User: The target is a bacterial biotin attachment protein.

Target sequence: MATEFTMPKLGHLMEEGTVVSWEKDIGETIEKGEILLEIEMDKATMEVESSVSGTVMEILVQEGEVVPVGAPLAIIE

Starting minibinder sequence: SEEEAAERILALKRLIFPRYKVLKKRLRARPTEEALEEVIRELAEAVREVAEEMEATPEEAEDLADLFESQAEMLRKKVQ

A model of the two together, with the target as the first chain:
Amino acid sequence: MATEFTMPKLGHLMEEGTVVSWEKDIGETIEKGEILLEIEMDKATMEVESSVSGTVMEILVQEGEVVPVGAPLAIIE
Amino acid sequence: SEEEAAERILALKRLIFPRYKVLKKRLRARPTEEALEEVIRELAEAVREVAEEMEATPEEAEDLADLFESQAEMLRKKVQ
Repeated sequence: MATEFTMPKLGHLMEEGTVVSWEKDIGETIEKGEILLEIEMDKATMEVESSVSGTVMEILVQEGEVVPVGAPLAIIE
Repeated sequence: SEEEAAERILALKRLIFPRYKVLKKRLRARPTEEALEEVIRELAEAVREVAEEMEATPEEAEDLADLFESQAEMLRKKVQ
């Protein structure tokens, strides 16, 4: 079962964020609580932890892209 | 327009993100106070270079300085 990892709401008024860097590549494993990527919102850089464990099957948003809260970022199986 | 200004500042930041990523990986491999000082200095230099090469306005330079401070704080946490 593939899981869509989505852009979390990290701030009360957050509507979108920019992907700064991916900490995992396609084919690598990620554990729940491990840092998956960093984002920027409102001039702050923040680390985003994975809520699931699995293998990164797809990266749907490239570094430097702006995406809204709830947008799918990666597929993890 | 406000949309063009926002796209412009994002483009400037995108020039910095790859350097930040490399510096973060280097610090992670060797998490010492000495390495921290080196990567912060290099990050500041990269921000300054982007601002100069792209002829950043004072407002854009201020936004890049804010980015630098946020990224520097993130790097400091890697050594603590």

All structures and binding outcomes here are computed rather than measured.

Does the binder's K13R, R14Q mutant bind more tightly or more loosely than the starting sequence?

Advisor: More loosely, by prediction. Both edits are in helix 1, where one keeps a positive charge and the other removes one. Neither version has a reliable placement on the target, so contacts cannot explain the result. The start remains the parent sequence, the best design so far and the basis for new edits.

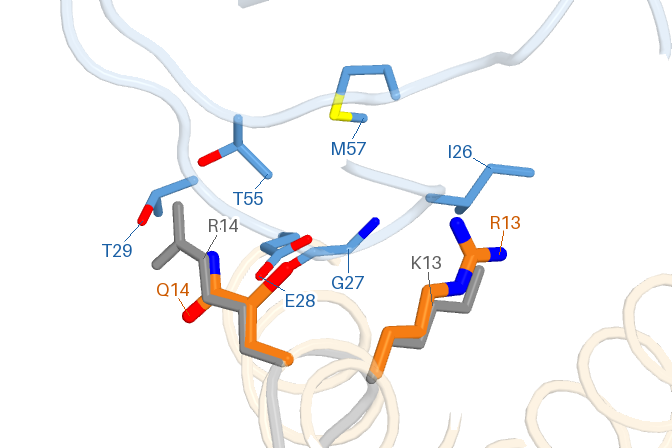
K13R and R14Q, with the old binder laid onto the new pose, old side chains in gray, new ones in orange, and target I26, G27, E28, T29, T55 and M57 in blue. The close-ups each come from a single predicted structure, whose polar contacts are dashed; a bond that most other predictions lack is treated as absent in the text.

User: Up, down, or flat: binding after L67N?

Advisor: Down, in the model. A hydrophobic side chain in helix 3 becomes a polar one that generally suits helices less well. That may matter, but neither binder has a trustworthy pose to interpret. The edit is dropped.

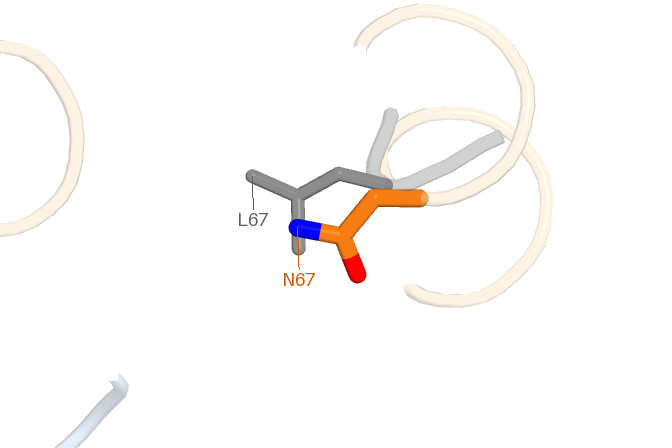
L67N, with the old binder laid onto the new pose and no target residue near enough to draw.

User: Does the F17V, S70M mutant hold on to the target more tightly?

Advisor: Seemingly not; its predicted grip loosens. Helix 1 loses an aromatic ring, and helix 3 trades a small hydroxyl side chain for a longer nonpolar one. The binder's placement is still uncertain, leaving the cause open, and neither edit is kept.

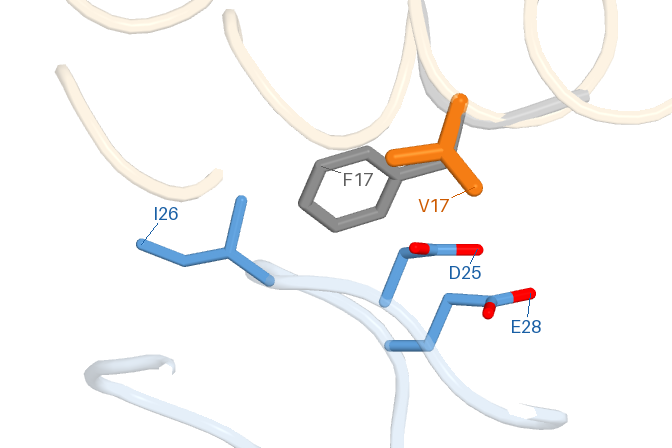
F17V near target D25, I26 and E28, with the old binder laid onto the new pose.

User: Do F17Y and S70R make this a weaker binder?

Advisor: Yes, it is predicted to be weaker. The binder gains a hydroxyl on the ring at position 17 and a long, positive side chain at 70. There are no dependable contacts to compare before or after, and the parent sequence stands.

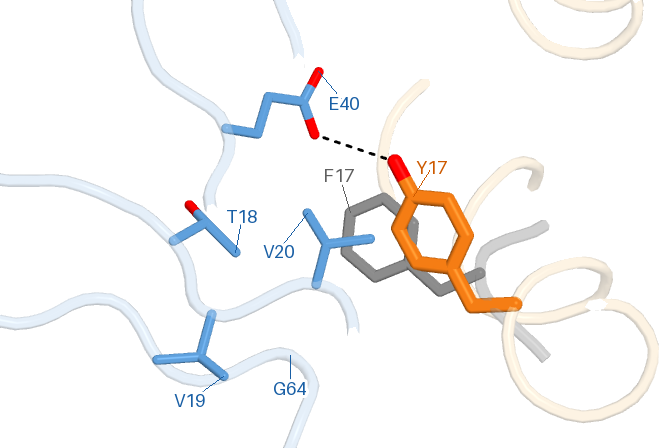
F17Y beside target T18, V19, V20, E40 and G64.

User: Does the F17Y, E37R mutant bind more tightly or more loosely than the parent sequence?

Advisor: Far more tightly, by prediction, and a well-defined pose emerges. Binder Y17 rests against target T18, V20 and G64 and hydrogen bonds to target E40. Tyrosine plausibly suits this patch because its ring covers nonpolar strand surface while its hydroxyl reaches an acid.

Binder R37, in helix 2, makes no lasting contact, though reversing its charge may help against an acidic target. Neither edit can take sole credit, especially as F17Y fares poorly alongside S70R. Both enter the parent sequence.

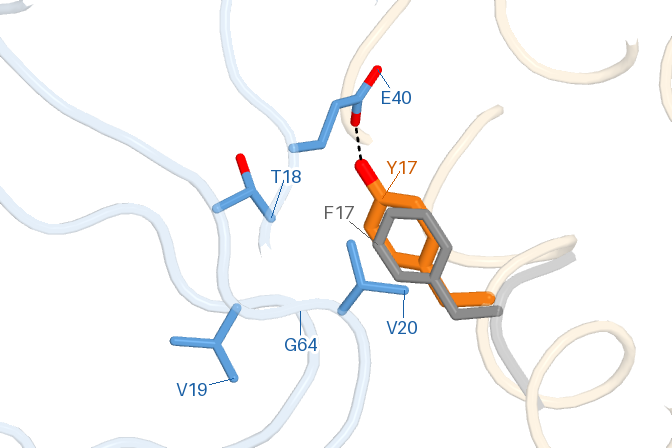
F17Y with target T18, V19, V20, E40 and G64.

User: Is binding up, down, or flat after Q71M?

Advisor: Up, as computed. Binder position 71, in helix 3, only grazes target T45 with either side chain. Elsewhere, binder K24 and M74 lose their packing against target E38 and T45, respectively. Methionine may suit the threonine's methyl group, but the contacts do not account for the gain. Q71M is carried forward.

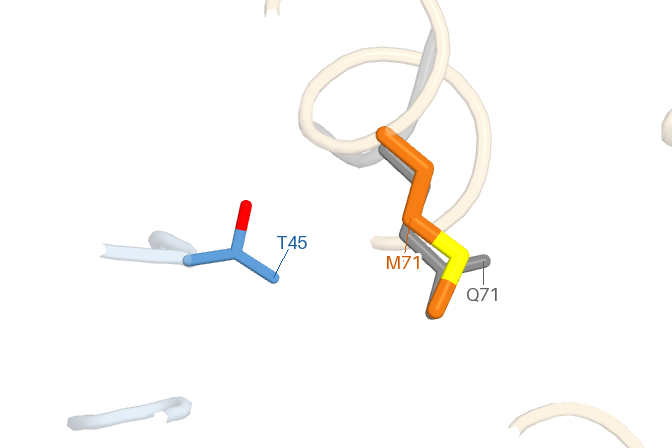
Q71M beside target T45.

User: Does the I9L, L12K mutant grip the target more tightly?

Advisor: Seemingly yes, according to the prediction. Neither helix 1 position touches the target consistently, before or after. The benefit could be indirect, through helix stability or added positive charge, and cannot be assigned to either edit. Both join the parent sequence.

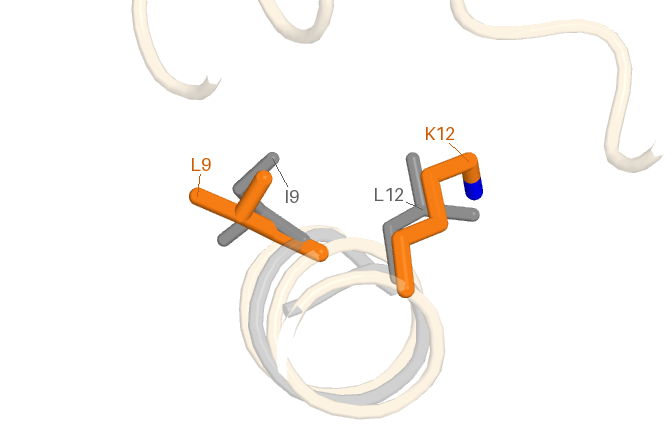
I9L and L12K, with no target residue close enough to draw.

User: Does M71H weaken binding?

Advisor: Yes, predicted binding is much weaker. In the current parent sequence, M71 sits snugly against target T45, whereas histidine only brushes target V20 and T45. Binder K13 also loses its packing and salt bridge with target E40, and binder K21 no longer lies against target S21.

Binder M74 gains packing with target T45, and binder K78 a salt bridge to target E47, apparently without compensating. A rigid, polar ring seems to fit here less well than flexible methionine, which stays.

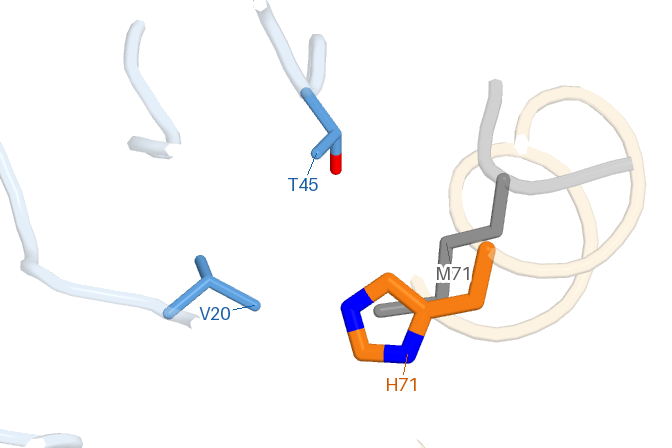
M71H beside target V20 and T45.

User: With K13R and K21R, is binding tighter or looser than for the parent sequence?

Advisor: Far looser in the model, which no longer settles on a pose. In the parent sequence, K13 forms a salt bridge with target E40. Binder K21, also in helix 1, lies against target S21, pairs with target E63 and hydrogen bonds to the backbone of target W22. Arginine preserves charge, so shape may be the problem at either site or both. The lysines stay.

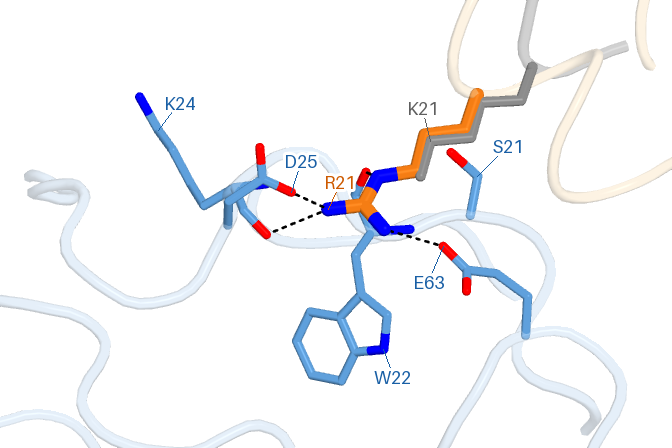
K21R with target S21, W22, K24, D25 and E63.

User: Up, down, or flat: binding after A51V and M74K?

Advisor: Up, by prediction. In helix 3, binder M74 leans on target E47, while the new lysine hydrogen bonds to the backbone and side chain of target T45. An amine probably suits this polar, acidic area better. Binder position 51, in helix 2, has no stable target contact either way, though an indirect contribution is possible.

The gain comes even though binder D63 loses its salt bridge to target K43 and now sits near the like charge of target E40. Both edits are kept.

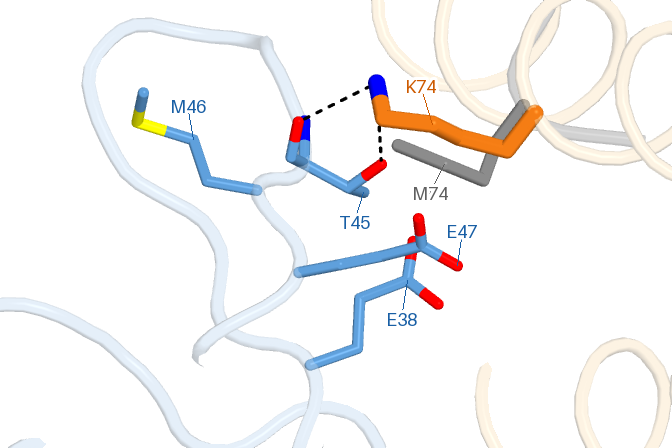
M74K with target E38, T45, M46 and E47.

User: Does the D63S, K78Y mutant hold the target more tightly?

Advisor: Seemingly not; its modelled hold loosens. Serine removes the repulsion between binder D63 and target E40, but gives up most of the contact with target K43. Farther along helix 3, tyrosine only skims target E47, where binder K78 forms a salt bridge. These losses may outweigh the relief, and the parent sequence is unchanged.

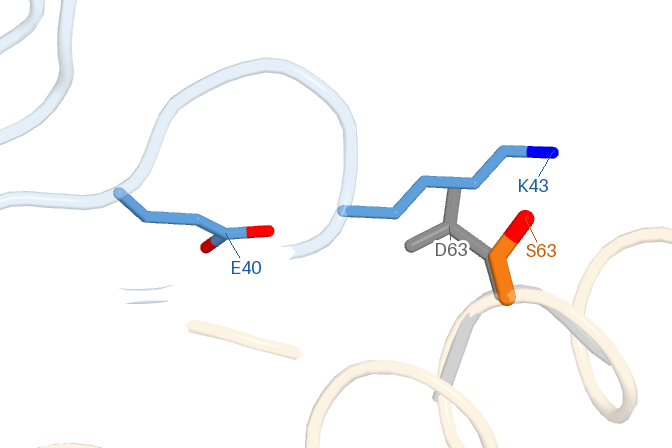
D63S beside target E40 and K43.

User: Do Y20W and S70W make the binder weaker?

Advisor: Yes, much weaker as computed, with no credible pose left. In helix 1 of the parent sequence, Y20 packs against target V20 and E38 and hydrogen bonds to that glutamate. Binder S70 nestles against target A44 and hydrogen bonds to the backbone and side chain of target T45. Tryptophan removes a hydroxyl and adds bulk at each site, and either change could spoil the fit. Both edits are discarded.

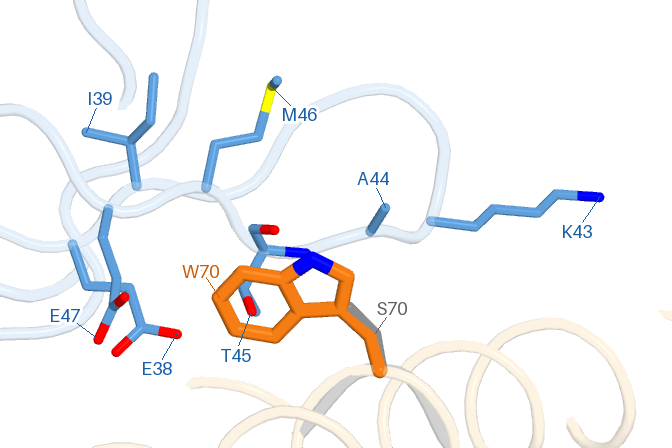
S70W near target K43, A44, T45 and M46, with the mutant laid onto the parent sequence's pose.

User: Does the Y17F, K74R mutant bind more tightly or more loosely?

Advisor: More loosely, the prediction suggests. Binder F17 still covers target T18, V20 and G64, but cannot hydrogen bond to target E40. Binder R74 keeps the bond to the backbone of target T45, loses the one to its side chain, and leans on target E47.

Binder D63 trades its closeness to target E40 for a salt bridge with target K43, while binder L67 loses its packing against target E40. The missing hydrogen bonds are a plausible cause, though their effects cannot be separated. Neither edit is retained.

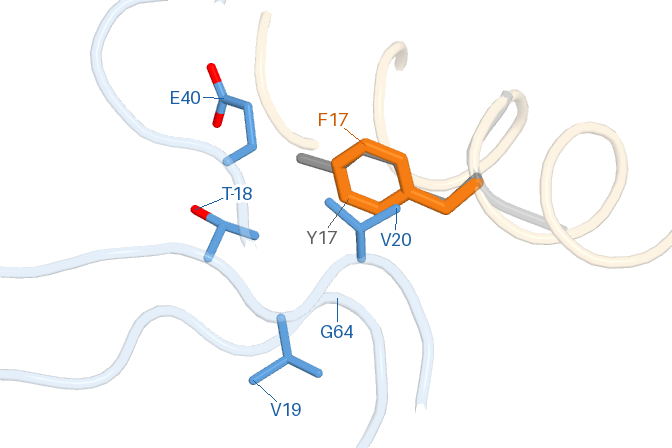
Y17F with target T18, V19, V20, E40 and G64.

User: Up, down, or flat: binding after K13R alone?

Advisor: Sharply down, in the model. Arginine keeps the salt bridge to target E40 but loses lysine's packing against it. Binder Y17 picks up packing with that glutamate, and binder D63 is no longer close to it. Lysine's fit therefore seems to matter beyond its charge, although these modest shifts hardly explain so large a drop. The binder keeps K13.

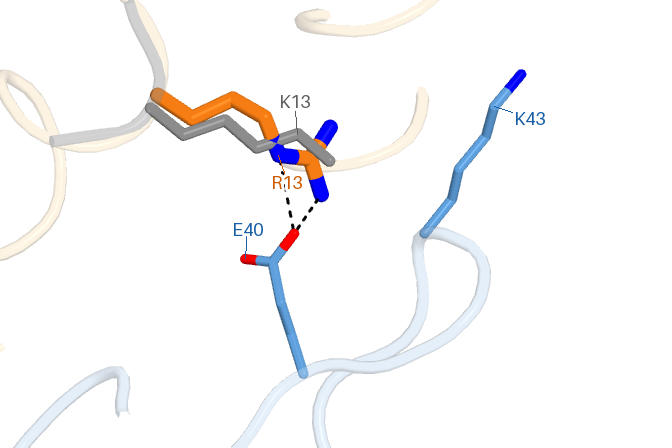
K13R beside target E40 and K43.

User: Does the Y17N, D63Y mutant hold on more tightly?

Advisor: Seemingly not; its computed grip loosens. Binder N17 still touches target V20 but loses tyrosine's contacts with target T18, G64 and E40. Binder Y63 lies against target E40, D42 and K43, hydrogen bonding to the glutamate and to the lysine's backbone, and binder D66 gains a salt bridge to that lysine.

However, binder K13 loses packing with target E40, and binder K21 its bond to the backbone of target W22. Losses along helix 1 appear to outweigh gains along helix 3, and the pair is dropped.

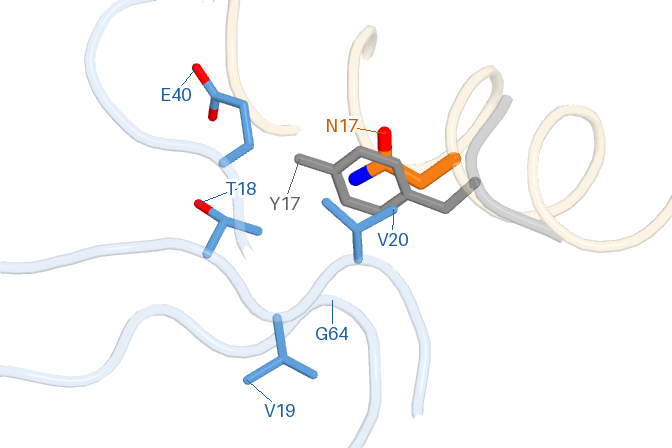
Y17N with target T18, V19, V20, E40 and G64.

User: Do Y20K and K74I make this a weaker binder?

Advisor: Yes, it is expected to be far weaker. Binder K20 forms a salt bridge with target E38 but lacks the ring's packing against target V20 and E38. Binder I74 touches target T45 and E47, yet its side chain cannot hydrogen bond.

Binder K24 swaps its hydrogen bond to target S21 for a salt bridge to target E47, and binder D63 leaves target E40 to pair with target K43. Extra salt bridges apparently cannot replace what is lost, and the parent sequence stands.

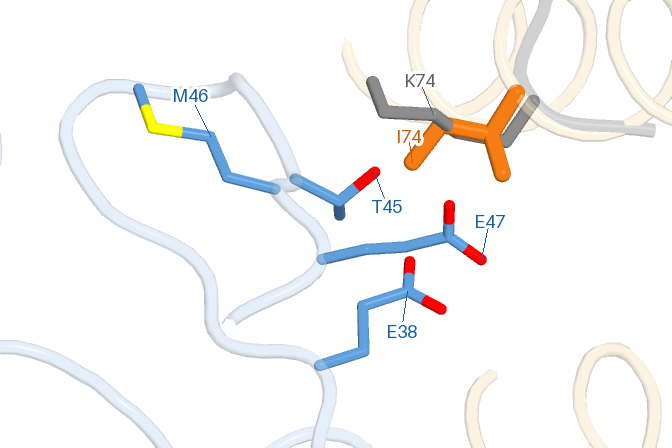
K74I with target E38, T45, M46 and E47.

User: Is the K24R, L67P mutant a tighter or looser binder than the parent sequence?

Advisor: Much looser, by prediction, and its position on the target becomes uncertain. In helix 1 of the parent sequence, K24 hydrogen bonds to target S21 and forms salt bridges with target E23 and E38, while binder L67 rests against target E40. Proline probably distorts helix 3, but arginine could also disturb the lysine's network. Neither edit is kept.

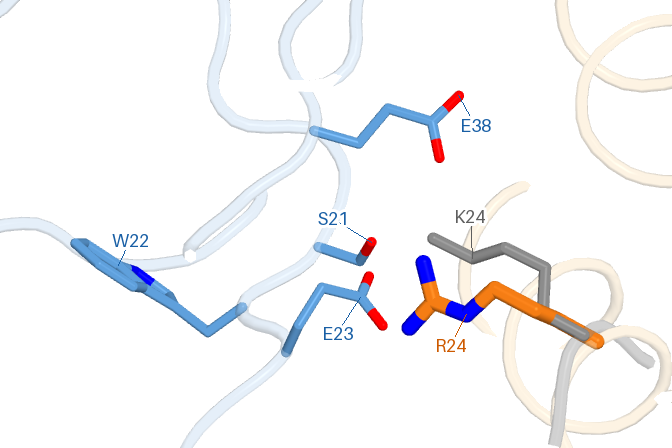
K24R near target S21, W22, E23 and E38, with the mutant laid onto the parent sequence's pose.

User: Is binding up, down, or flat after D66Y and M71F?

Advisor: Down, as modelled. In helix 3, binder Y66 lies against target K43 as aspartate does, and binder F71 reaches target V20 as well as T45. Binder K74 gains packing with target E47 and binder D63 is no longer near target E40, but binder S70 loses its packing against target A44. The rings may shift the helix, or the negative charge beside target K43 may be missed. Both edits are dropped.

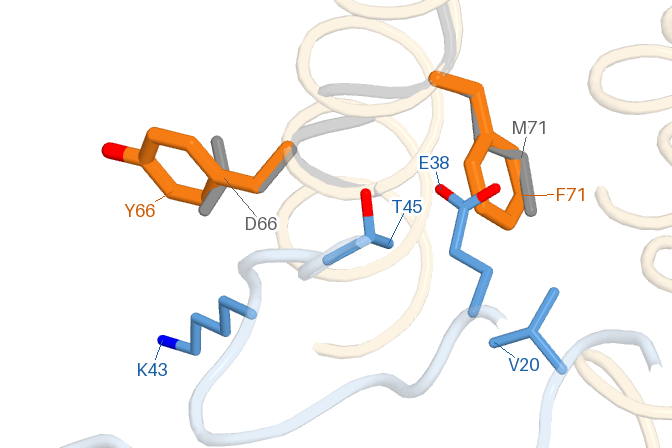
D66Y and M71F with target V20, E38, K43 and T45.

User: Do Y17W and Y20R weaken binding?

Advisor: Yes, predicted binding is far weaker, and the mutant cannot be placed reliably. Both tyrosines in the parent sequence cover target V20, with Y17 hydrogen bonding to target E40 and Y20 to target E38. A larger ring and a flexible, charged side chain probably cannot reproduce that arrangement, though either edit might dominate. The tyrosines stay.

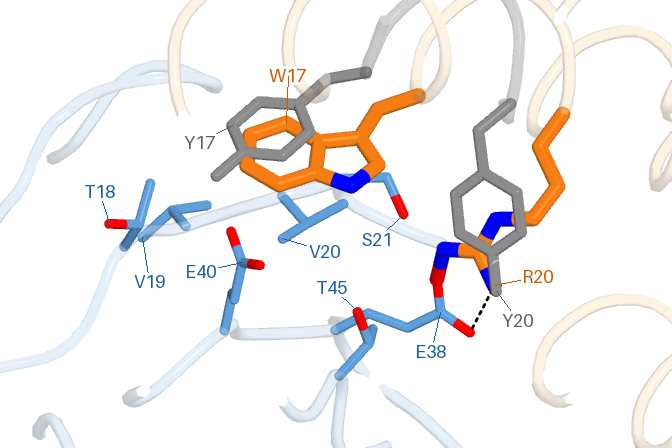
Y17W and Y20R with target T18, V19, V20, S21, E38, E40 and T45.

User: Which design is best overall?

Advisor: It is the parent sequence carrying I9L, L12K, F17Y, E37R, A51V, Q71M and M74K. It has a confidently modelled interface and is predicted to bind far better than the start.

Final sequence: SEEEAAERLLAKKRLIYPRYKVLKKRLRARPTEEALREVIRELAEAVREVVEEMEATPEEAEDLADLFESMAEKLRKKVQ

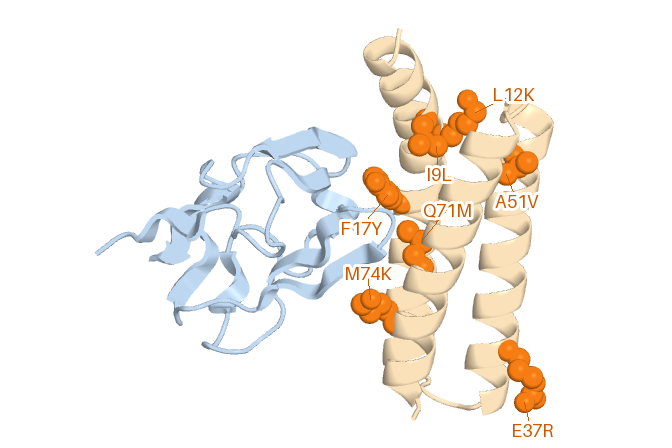
The whole final complex, with the target in pale blue, the binder in pale orange, and side chains that differ from the start as orange spheres.

User: What does this target want from a binder?

Advisor: The predictions favor binder helices 1 and 3 lying against the target's strands, covering the area around target V20 and pairing with nearby glutamates. On helix 1, that means tyrosines at 17 and 20, with rings for packing and hydroxyls for target E40 and E38. Binder lysines at 13, 21 and 24 meet target E40, E63 and the E23/E38 pair, respectively. Binder R14 reaches the backbone of target G64, and binder R28 pairs with target E23.

On helix 3, they favor a small hydrogen-bonding serine at 70, flexible methionine at 71 and lysine at 74, all gathered around target T45. Binder K78 pairs with target E47, binder L67 rests against target E40, and binder D63 and D66 lie against target K43. Added positive charge away from the interface also accompanies predicted gains, though it is never tested alone.

The clearest edits to avoid are K13R, M71H and L67N, each unfavorable by itself. Paired edits suggest, less directly, avoiding replacement of either tyrosine, bulk at position 70 and proline in helix 3. Overall, the predictions favor side chains that match this acidic surface in shape as well as charge.